Mutating an antibody against a putative bacterial transcriptional regulator

The target is a putative transcriptional regulator from bacteria: MLIAEVSQKYDITADTLRYYERIGLIPPVNRNASGIRDYTEEDCNWVHFIKCMRNAGLSIEVLVGYVTMFQQGNSTIKARKELLIEQRSQLAEKIKEMQQTLERLDKKICNL

The starting antibody Fv, numbered sequentially along its heavy (H:) and light (L:) chains, is: VH: QVQLQQPGAELVKPGASVKLSCKASGYTFTNYTMHWVKQRPGHGLEWIGEINPGNGNTNYNEKIQKKATLTADKSSSTAFMQLSSLTSEDSAVYYCARGYKGIPIDVWGAGTTVTVSS VL: DILLTQSPAILSVSPGERVSFSCRASQSIDDILHWYQQRTNGSPRLLIKYASELESGIPSRFSGSGSGTDFTLSINSVESEDIANYYCQQIMHLPLTFGSGTKLEIK

This is the structural model for those sequences.
Amino acid sequence: MLIAEVSQKYDITADTLRYYERIGLIPPVNRNASGIRDYTEEDCNWVHFIKCMRNAGLSIEVLVGYVTMFQQGNSTIKARKELLIEQRSQLAEKIKEMQQTLERLDKKICNL
Amino acid sequence: QVQLQQPGAELVKPGASVKLSCKASGYTFTNYTMHWVKQRPGHGLEWIGEINPGNGNTNYNEKIQKKATLTADKSSSTAFMQLSSLTSEDSAVYYCARGYKGIPIDVWGAGTTVTVSS
Amino acid sequence: DILLTQSPAILSVSPGERVSFSCRASQSIDDILHWYQQRTNGSPRLLIKYASELESGIPSRFSGSGSGTDFTLSINSVESEDIANYYCQQIMHLPLTFGSGTKLEIK
Repeated sequence: MLIAEVSQKYDITADTLRYYERIGLIPPVNRNASGIRDYTEEDCNWVHFIKCMRNAGLSIEVLVGYVTMFQQGNSTIKARKELLIEQRSQLAEKIKEMQQTLERLDKKICNL
Repeated sequence: QVQLQQPGAELVKPGASVKLSCKASGYTFTNYTMHWVKQRPGHGLEWIGEINPGNGNTNYNEKIQKKATLTADKSSSTAFMQLSSLTSEDSAVYYCARGYKGIPIDVWGAGTTVTVSS
Repeated sequence: DILLTQSPAILSVSPGERVSFSCRASQSIDDILHWYQQRTNGSPRLLIKYASELESGIPSRFSGSGSGTDFTLSINSVESEDIANYYCQQIMHLPLTFGSGTKLEIK
């Protein structure tokens, strides 16, 4: 799958996809015989994962660290799990805060 | 704890060369890109280039006359920038600064003031 | 090269006021724009990354917004320690480029 199709499928500009590869947020993408990036199914899974995690508010730095550890192989599985558990905890706290805000809005609406 | 140590000042003559040092500490030197940034008095910030100390790969600002050569010594955790054929236009503060694989520069050295005088 | 145009060159405000800094890119850089503070005789300090993400240790009175070509740094209640030059930077394309800077002064 070429970068234009990946860009359309995941709603990420081609320039941002090239940047993500440059900084190690996405593992290196192989080039075909013409020297053009040819995204595999695994590459696309990385693009989707990174997009989802960024939308959930995970930092670029955390995600690059995760990808780096993943590329080091099975010796980092425990460290990767601990990192994701910490990020899950931070996200759960944000969700709780958003729920509290929603409740305050409901009360304000009710009092109109 | 992360530190980039730079000498405070260098006085050089026109036409000479200078080699500026940047000693890194408090982190794994080869895991971060080292950037060099020029700031002339009364001017903004100008990116000179970057080096990956892990593999020696460099990128330079091609819009600037190529006066800089970037190197790194893994054993001393020190990045270097050699400036050659100096003129008065090269009188500036030169910063080294750390970025993680092209992520925003998060740590800056104090800068080295280079004065080129006849 | 990506030209980053900052305006105005100088902002002069009273303590406690809200202030906004503008940065405009010559082409889209999505959200890949960062903000730095440089106090007199100091090194630059990272404030905001990726247009809107507050760097660790930076006071919550700082915020950033924008995407594409138009970006804003805001301080919701200016303090005397905020006297500095402020620079935007893009890192999407090589060469990396900085804006011309905006100087913040306190009346």

All structures and effects described here come from computer prediction, not from measurement.

Design 1 makes H:I103L in CDR-H3 and L:M92I in CDR-L3. H:I103 rests against target I60 and E61 (target residues carry no prefix), while L:M92 lies on D15 and T16, its backbone hydrogen-bonded to R22. Predicted affinity holds steady, so the starting antibody remains the running best. H:L103 moves to I23, and L:I92 adds Y19 but loses the R22 bond. These hydrophobic swaps seem to trade one contact for another.

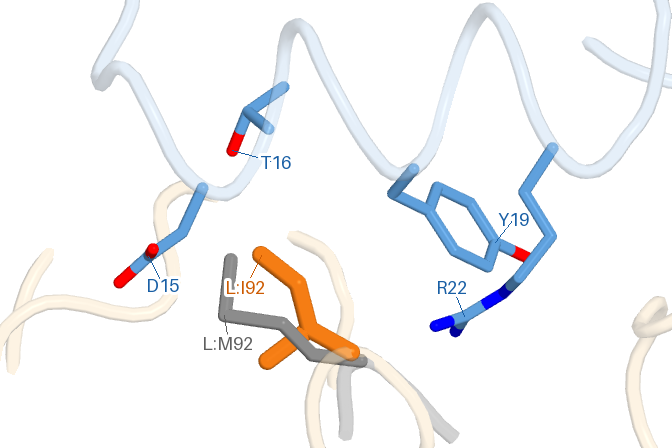
L:M92I near D15, T16, Y19 and R22, with the old side chain gray, the new one orange and target residues blue. Throughout, dashed lines are the polar contacts of just the one model drawn; the text counts only contacts that most of the models share.

Design 2 combines H:G102S, L:D30G, L:I91V and L:M92D. H:G102 grazes Y19 and I23, L:D30 in CDR-L1 hydrogen-bonds to T13 and T16, L:I91 contacts Y19 and R22, and L:M92 covers D15 and T16. Predicted affinity decreases sharply, and no reliable pose emerges. Glycine cannot make the aspartate's side-chain bonds, and L:D92 may repel D15, though neither effect is isolated.

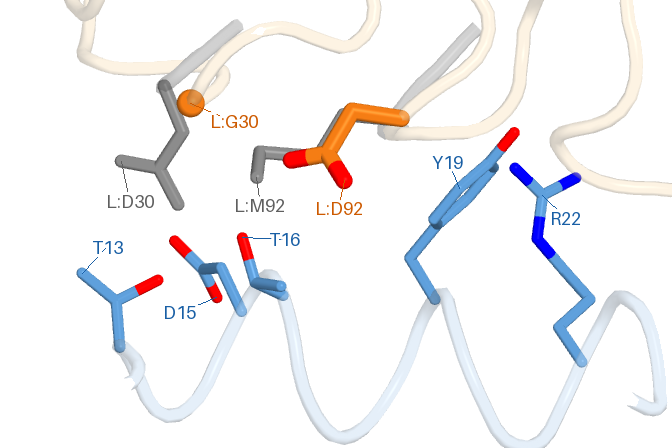
L:M92D and L:D30G laid onto the earlier pose, near T13, D15, T16, Y19 and R22.

Design 3 repeats H:I103L and L:M92I and adds H:I105M, at a CDR-H3 position with no lasting target contact. Predicted affinity is about the same. H:L103 now spans I23, I60 and E61, while H:M105 stays off the target, which may be why it adds little.

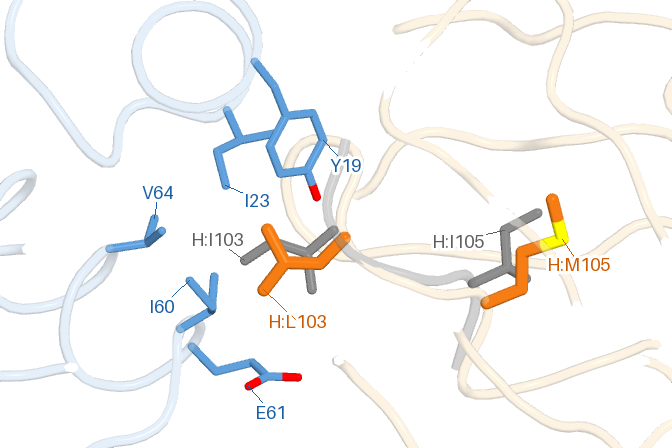
H:I103L and H:I105M with Y19, I23, I60, E61 and V64.

Design 4 joins H:I103L and L:M92I with L:H93R, replacing a CDR-L3 histidine that leans on D15. Predicted affinity increases, and all three enter the running best. L:R93 forms a salt bridge with D15. Elsewhere, L:D31 pairs with R54, while H:Y100 and H:K101 let go of V64 and T68. Only the arginine distinguishes this from design 1, so it earns the credit, probably because its full positive charge suits the acidic D15.

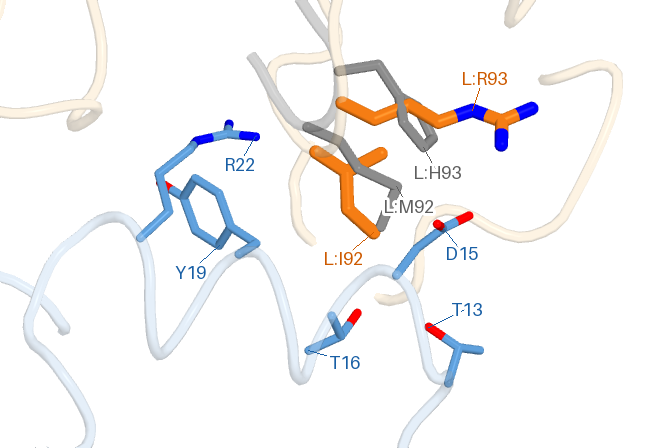
L:M92I and L:H93R near T13, D15, T16, Y19 and R22.

Design 5 tries H:N57D, away from the target in CDR-H2, and L:I91N, where isoleucine packs against Y19 and bonds to R22 through its backbone. The running best stands, with predicted affinity essentially unchanged. L:N91 gives up Y19 but keeps the R22 bond, suggesting that this packing is dispensable here.

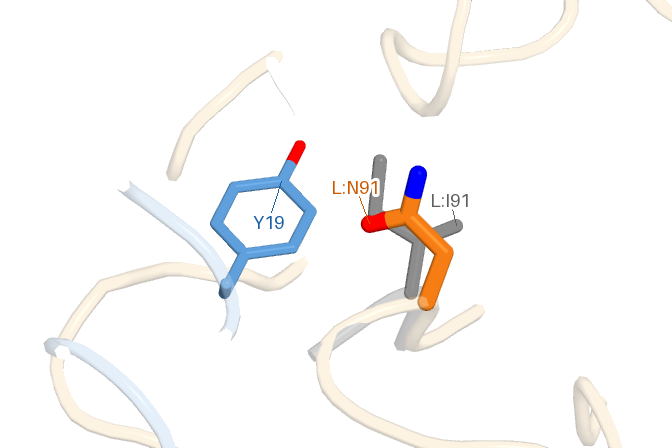
L:I91N beside Y19.

Design 6 alters CDR-L1 with L:S28N and L:I29L. The serine only brushes T13, and the isoleucine has no regular target contact. Predicted affinity increases, making this the running best. L:N28 settles against T13, and L:L29 just reaches T16. The longer asparagine may fill a gap while leucine adjusts the loop, but their shares cannot be separated.

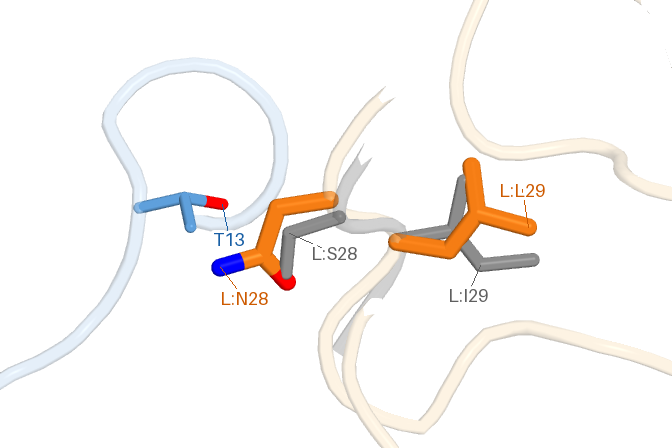
L:S28N and L:I29L near T13.

Design 7 brings together H:I105M, L:S52N in CDR-L2, and L:I91N. Of the old residues, only L:I91 steadily engages the target, at Y19 and R22. A large decrease in predicted affinity follows, with no dependable pose. H:I105M and L:I91N were each tolerated earlier, so L:S52N or the combination may be responsible. The contacts offer no explanation.

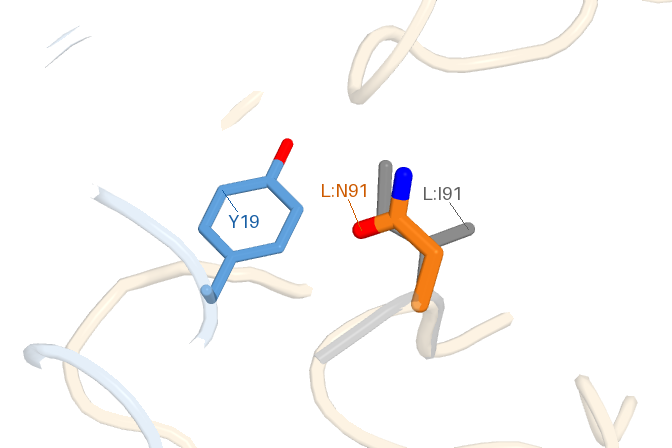
L:I91N laid onto the earlier pose beside Y19.

Design 8 pairs L:I91N, at that same Y19 and R22 contact, with H:Y100L, whose CDR-H3 tyrosine no longer holds the target. Predicted affinity stays level, and neither is kept. L:N91 again retains only the backbone bond, and H:L100 makes no steady contact. L:R93 also eases away from the like-charged R18, with no net benefit.

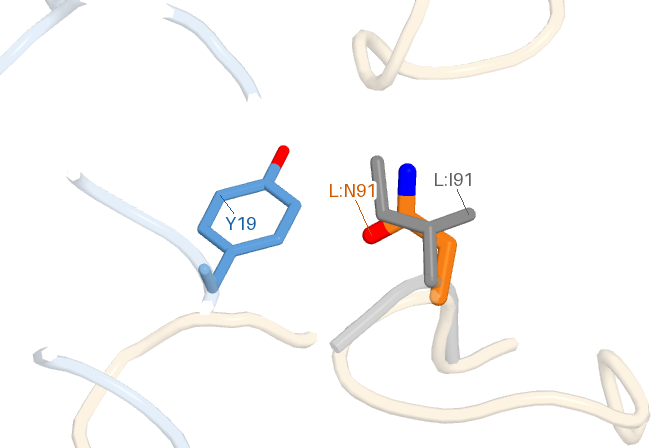
L:I91N next to Y19.

Design 9 couples L:I91N with H:P104S, replacing a CDR-H3 proline that does not consistently touch the target. Predicted affinity decreases steeply, and the antibody cannot be placed with confidence. Proline restricts the backbone, so serine may loosen the loop that presents H:L103, perhaps compounding the loss of packing at L:91.

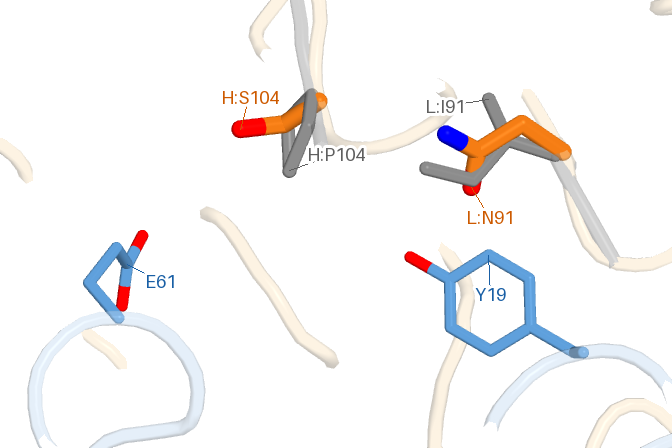
L:I91N and H:P104S laid onto the earlier pose, with Y19 and E61.

Design 10 contains H:P104S, L:I91T and L:R93F. Besides the proline and the isoleucine on Y19, it replaces the arginine that pairs with D15. Predicted affinity decreases, though a pose survives. L:F93 lies against D15 without a charge to offer, L:T91 leaves Y19, and H:S104 skims E61. L:N28 and L:D30 also lose their T13 packing and hydrogen bonds, respectively. The missing salt bridge is a plausible cause, alongside the missing proline.

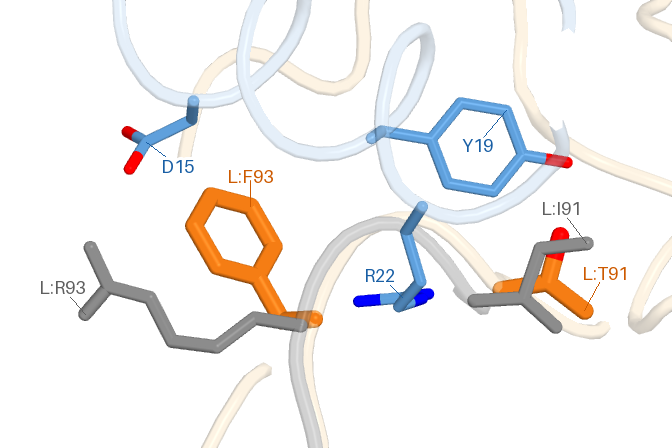
L:R93F and L:I91T near D15, Y19 and R22.

Design 11 makes H:N57D, H:Y100L, H:I105M and, in CDR-L3, L:L96V. None of the old residues has a stable target contact. Predicted affinity increases, and all four are carried into the running best. The new residues also stay off the target, and L:I91 slips from Y19, so contacts do not explain the gain. Only L:L96V is new to the series, but it is not tested alone.

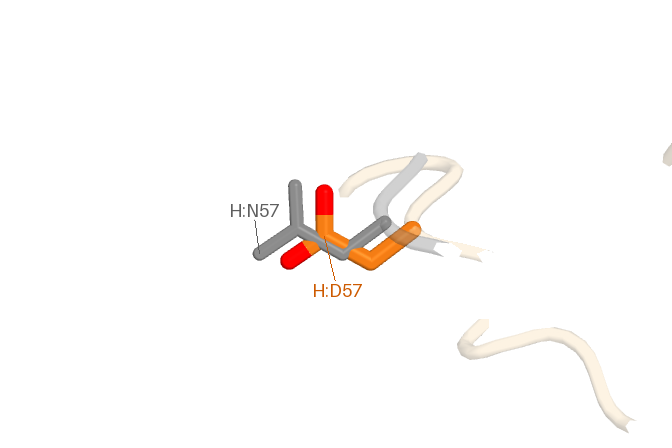
H:N57D, with no target residue close enough to draw.

Design 12 introduces H:K101L, L:D30Y, L:Y50L and L:R93I. H:K101 lightly touches R22 and I23, L:D30 bonds to T13 and T16, and L:R93 pairs with D15. L:Y50, in CDR-L2, hydrogen-bonds to Y19 and rests on Y19 and I60. Predicted affinity decreases greatly, leaving no credible pose. Stripping three polar anchors at once is the likely reason.

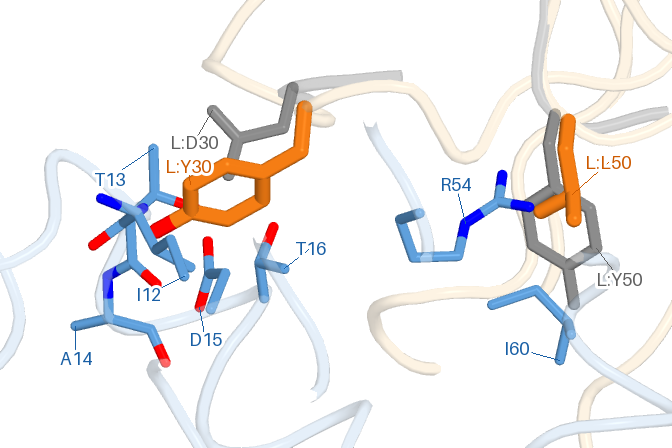
L:D30Y and L:Y50L laid onto the earlier pose, near I12, T13, D15, T16, R54 and I60.

Design 13 tests H:P53T in CDR-H2 and H:G99S in CDR-H3, both without persistent target contacts. Little changes in predicted affinity, and neither is adopted. The replacements stay clear too. Small gains by L:K49 on E61 and L:E53 on S59 may offset H:L103 leaving I60.

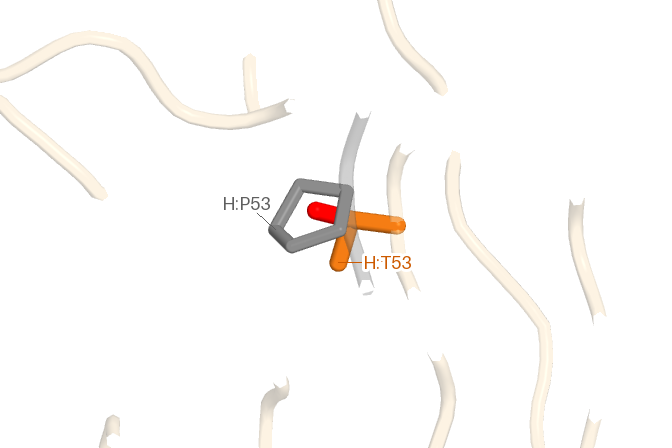
H:P53T, with no target residue within drawing range.

Design 14 applies H:L103P, L:N28D, L:D31N and L:L94I. H:L103 covers I23, I60 and E61, L:N28 sits on T13, L:D31 pairs with R54, and L:L94 grazes R22. The result is a large decrease in predicted affinity. The pose shifts: H:P103 merely brushes Y19, L:N31 loses the salt bridge, L:D28 loosens from T13, and L:D30 stops hydrogen-bonding to T13. L:I94 packs against R22, apparently too little to compensate.

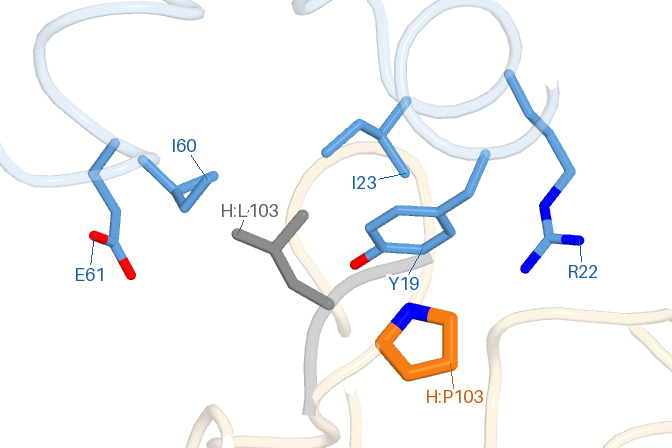
H:L103P among Y19, R22, I23, I60 and E61.

Design 15 combines H:M34I in CDR-H1 and L:E55Q in CDR-L2, both off the target, with L:I91N and L:R93Q, where the old residues bond to R22 and D15 respectively. Predicted affinity decreases. L:N91 keeps the backbone bond, but neutral L:Q93 hardly reaches D15 or R22. As in design 10, losing the salt bridge probably contributes.

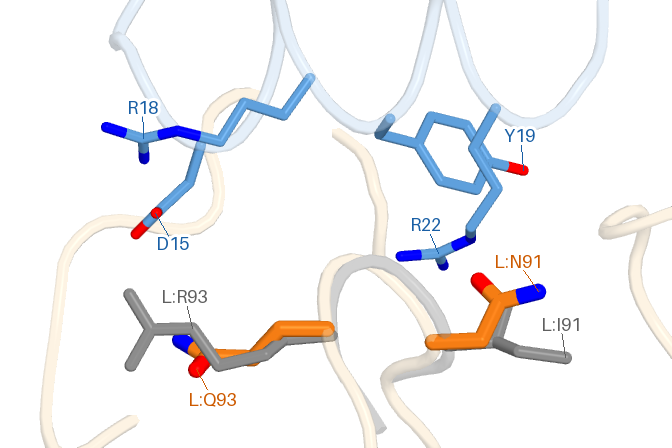
L:R93Q and L:I91N near D15, R18, Y19 and R22.

The overall best is design 11, with far higher predicted affinity than the start and a moderately confident modelled interface. It carries H:N57D, H:Y100L, H:I103L, H:I105M, L:S28N, L:I29L, L:M92I, L:H93R and L:L96V: VH: QVQLQQPGAELVKPGASVKLSCKASGYTFTNYTMHWVKQRPGHGLEWIGEINPGNGDTNYNEKIQKKATLTADKSSSTAFMQLSSLTSEDSAVYYCARGLKGLPMDVWGAGTTVTVSS VL: DILLTQSPAILSVSPGERVSFSCRASQNLDDILHWYQQRTNGSPRLLIKYASELESGIPSRFSGSGSGTDFTLSINSVESEDIANYYCQQIIRLPVTFGSGTKLEIK

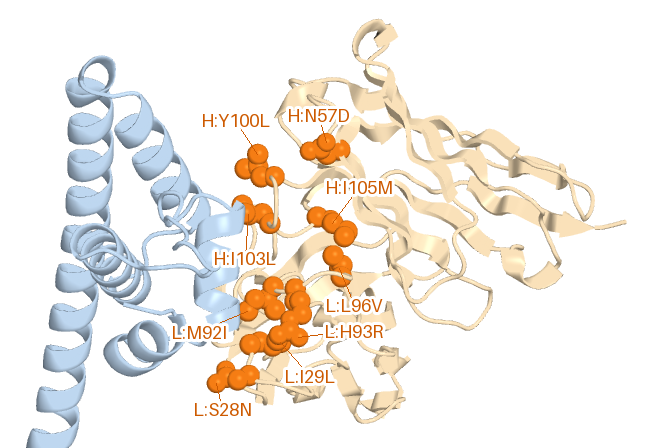
The final complex, target pale blue and binder pale orange, with mutated side chains as orange spheres.

The predictions favor an interface carried mostly by the light chain, with charges matched to the target's helices. The clearest preference is arginine at L:93 opposite D15. Acidic L:D31 and L:E53 face R54, and framework L:K49 faces E61. Around T13 and T16, the favored arrangement has L:D30 accepting hydrogen bonds, with L:N28 and L:L29 beside it.

Y19 is best surrounded by aromatic L:Y50 and hydrophobic L:I32 and L:I92, with a backbone bond from H:G102. The patch of I23, I60 and E61 takes leucine or isoleucine at H:103. R22 bonds to the backbone of L:91 and L:92, although asparagine at L:91 is tolerated only in some combinations.

The predictions argue against neutralizing L:93, removing L:D30 or H:P104, and placing aspartate at L:92 or proline at H:103. Each was tried only alongside other mutations, so these cautions are inferences.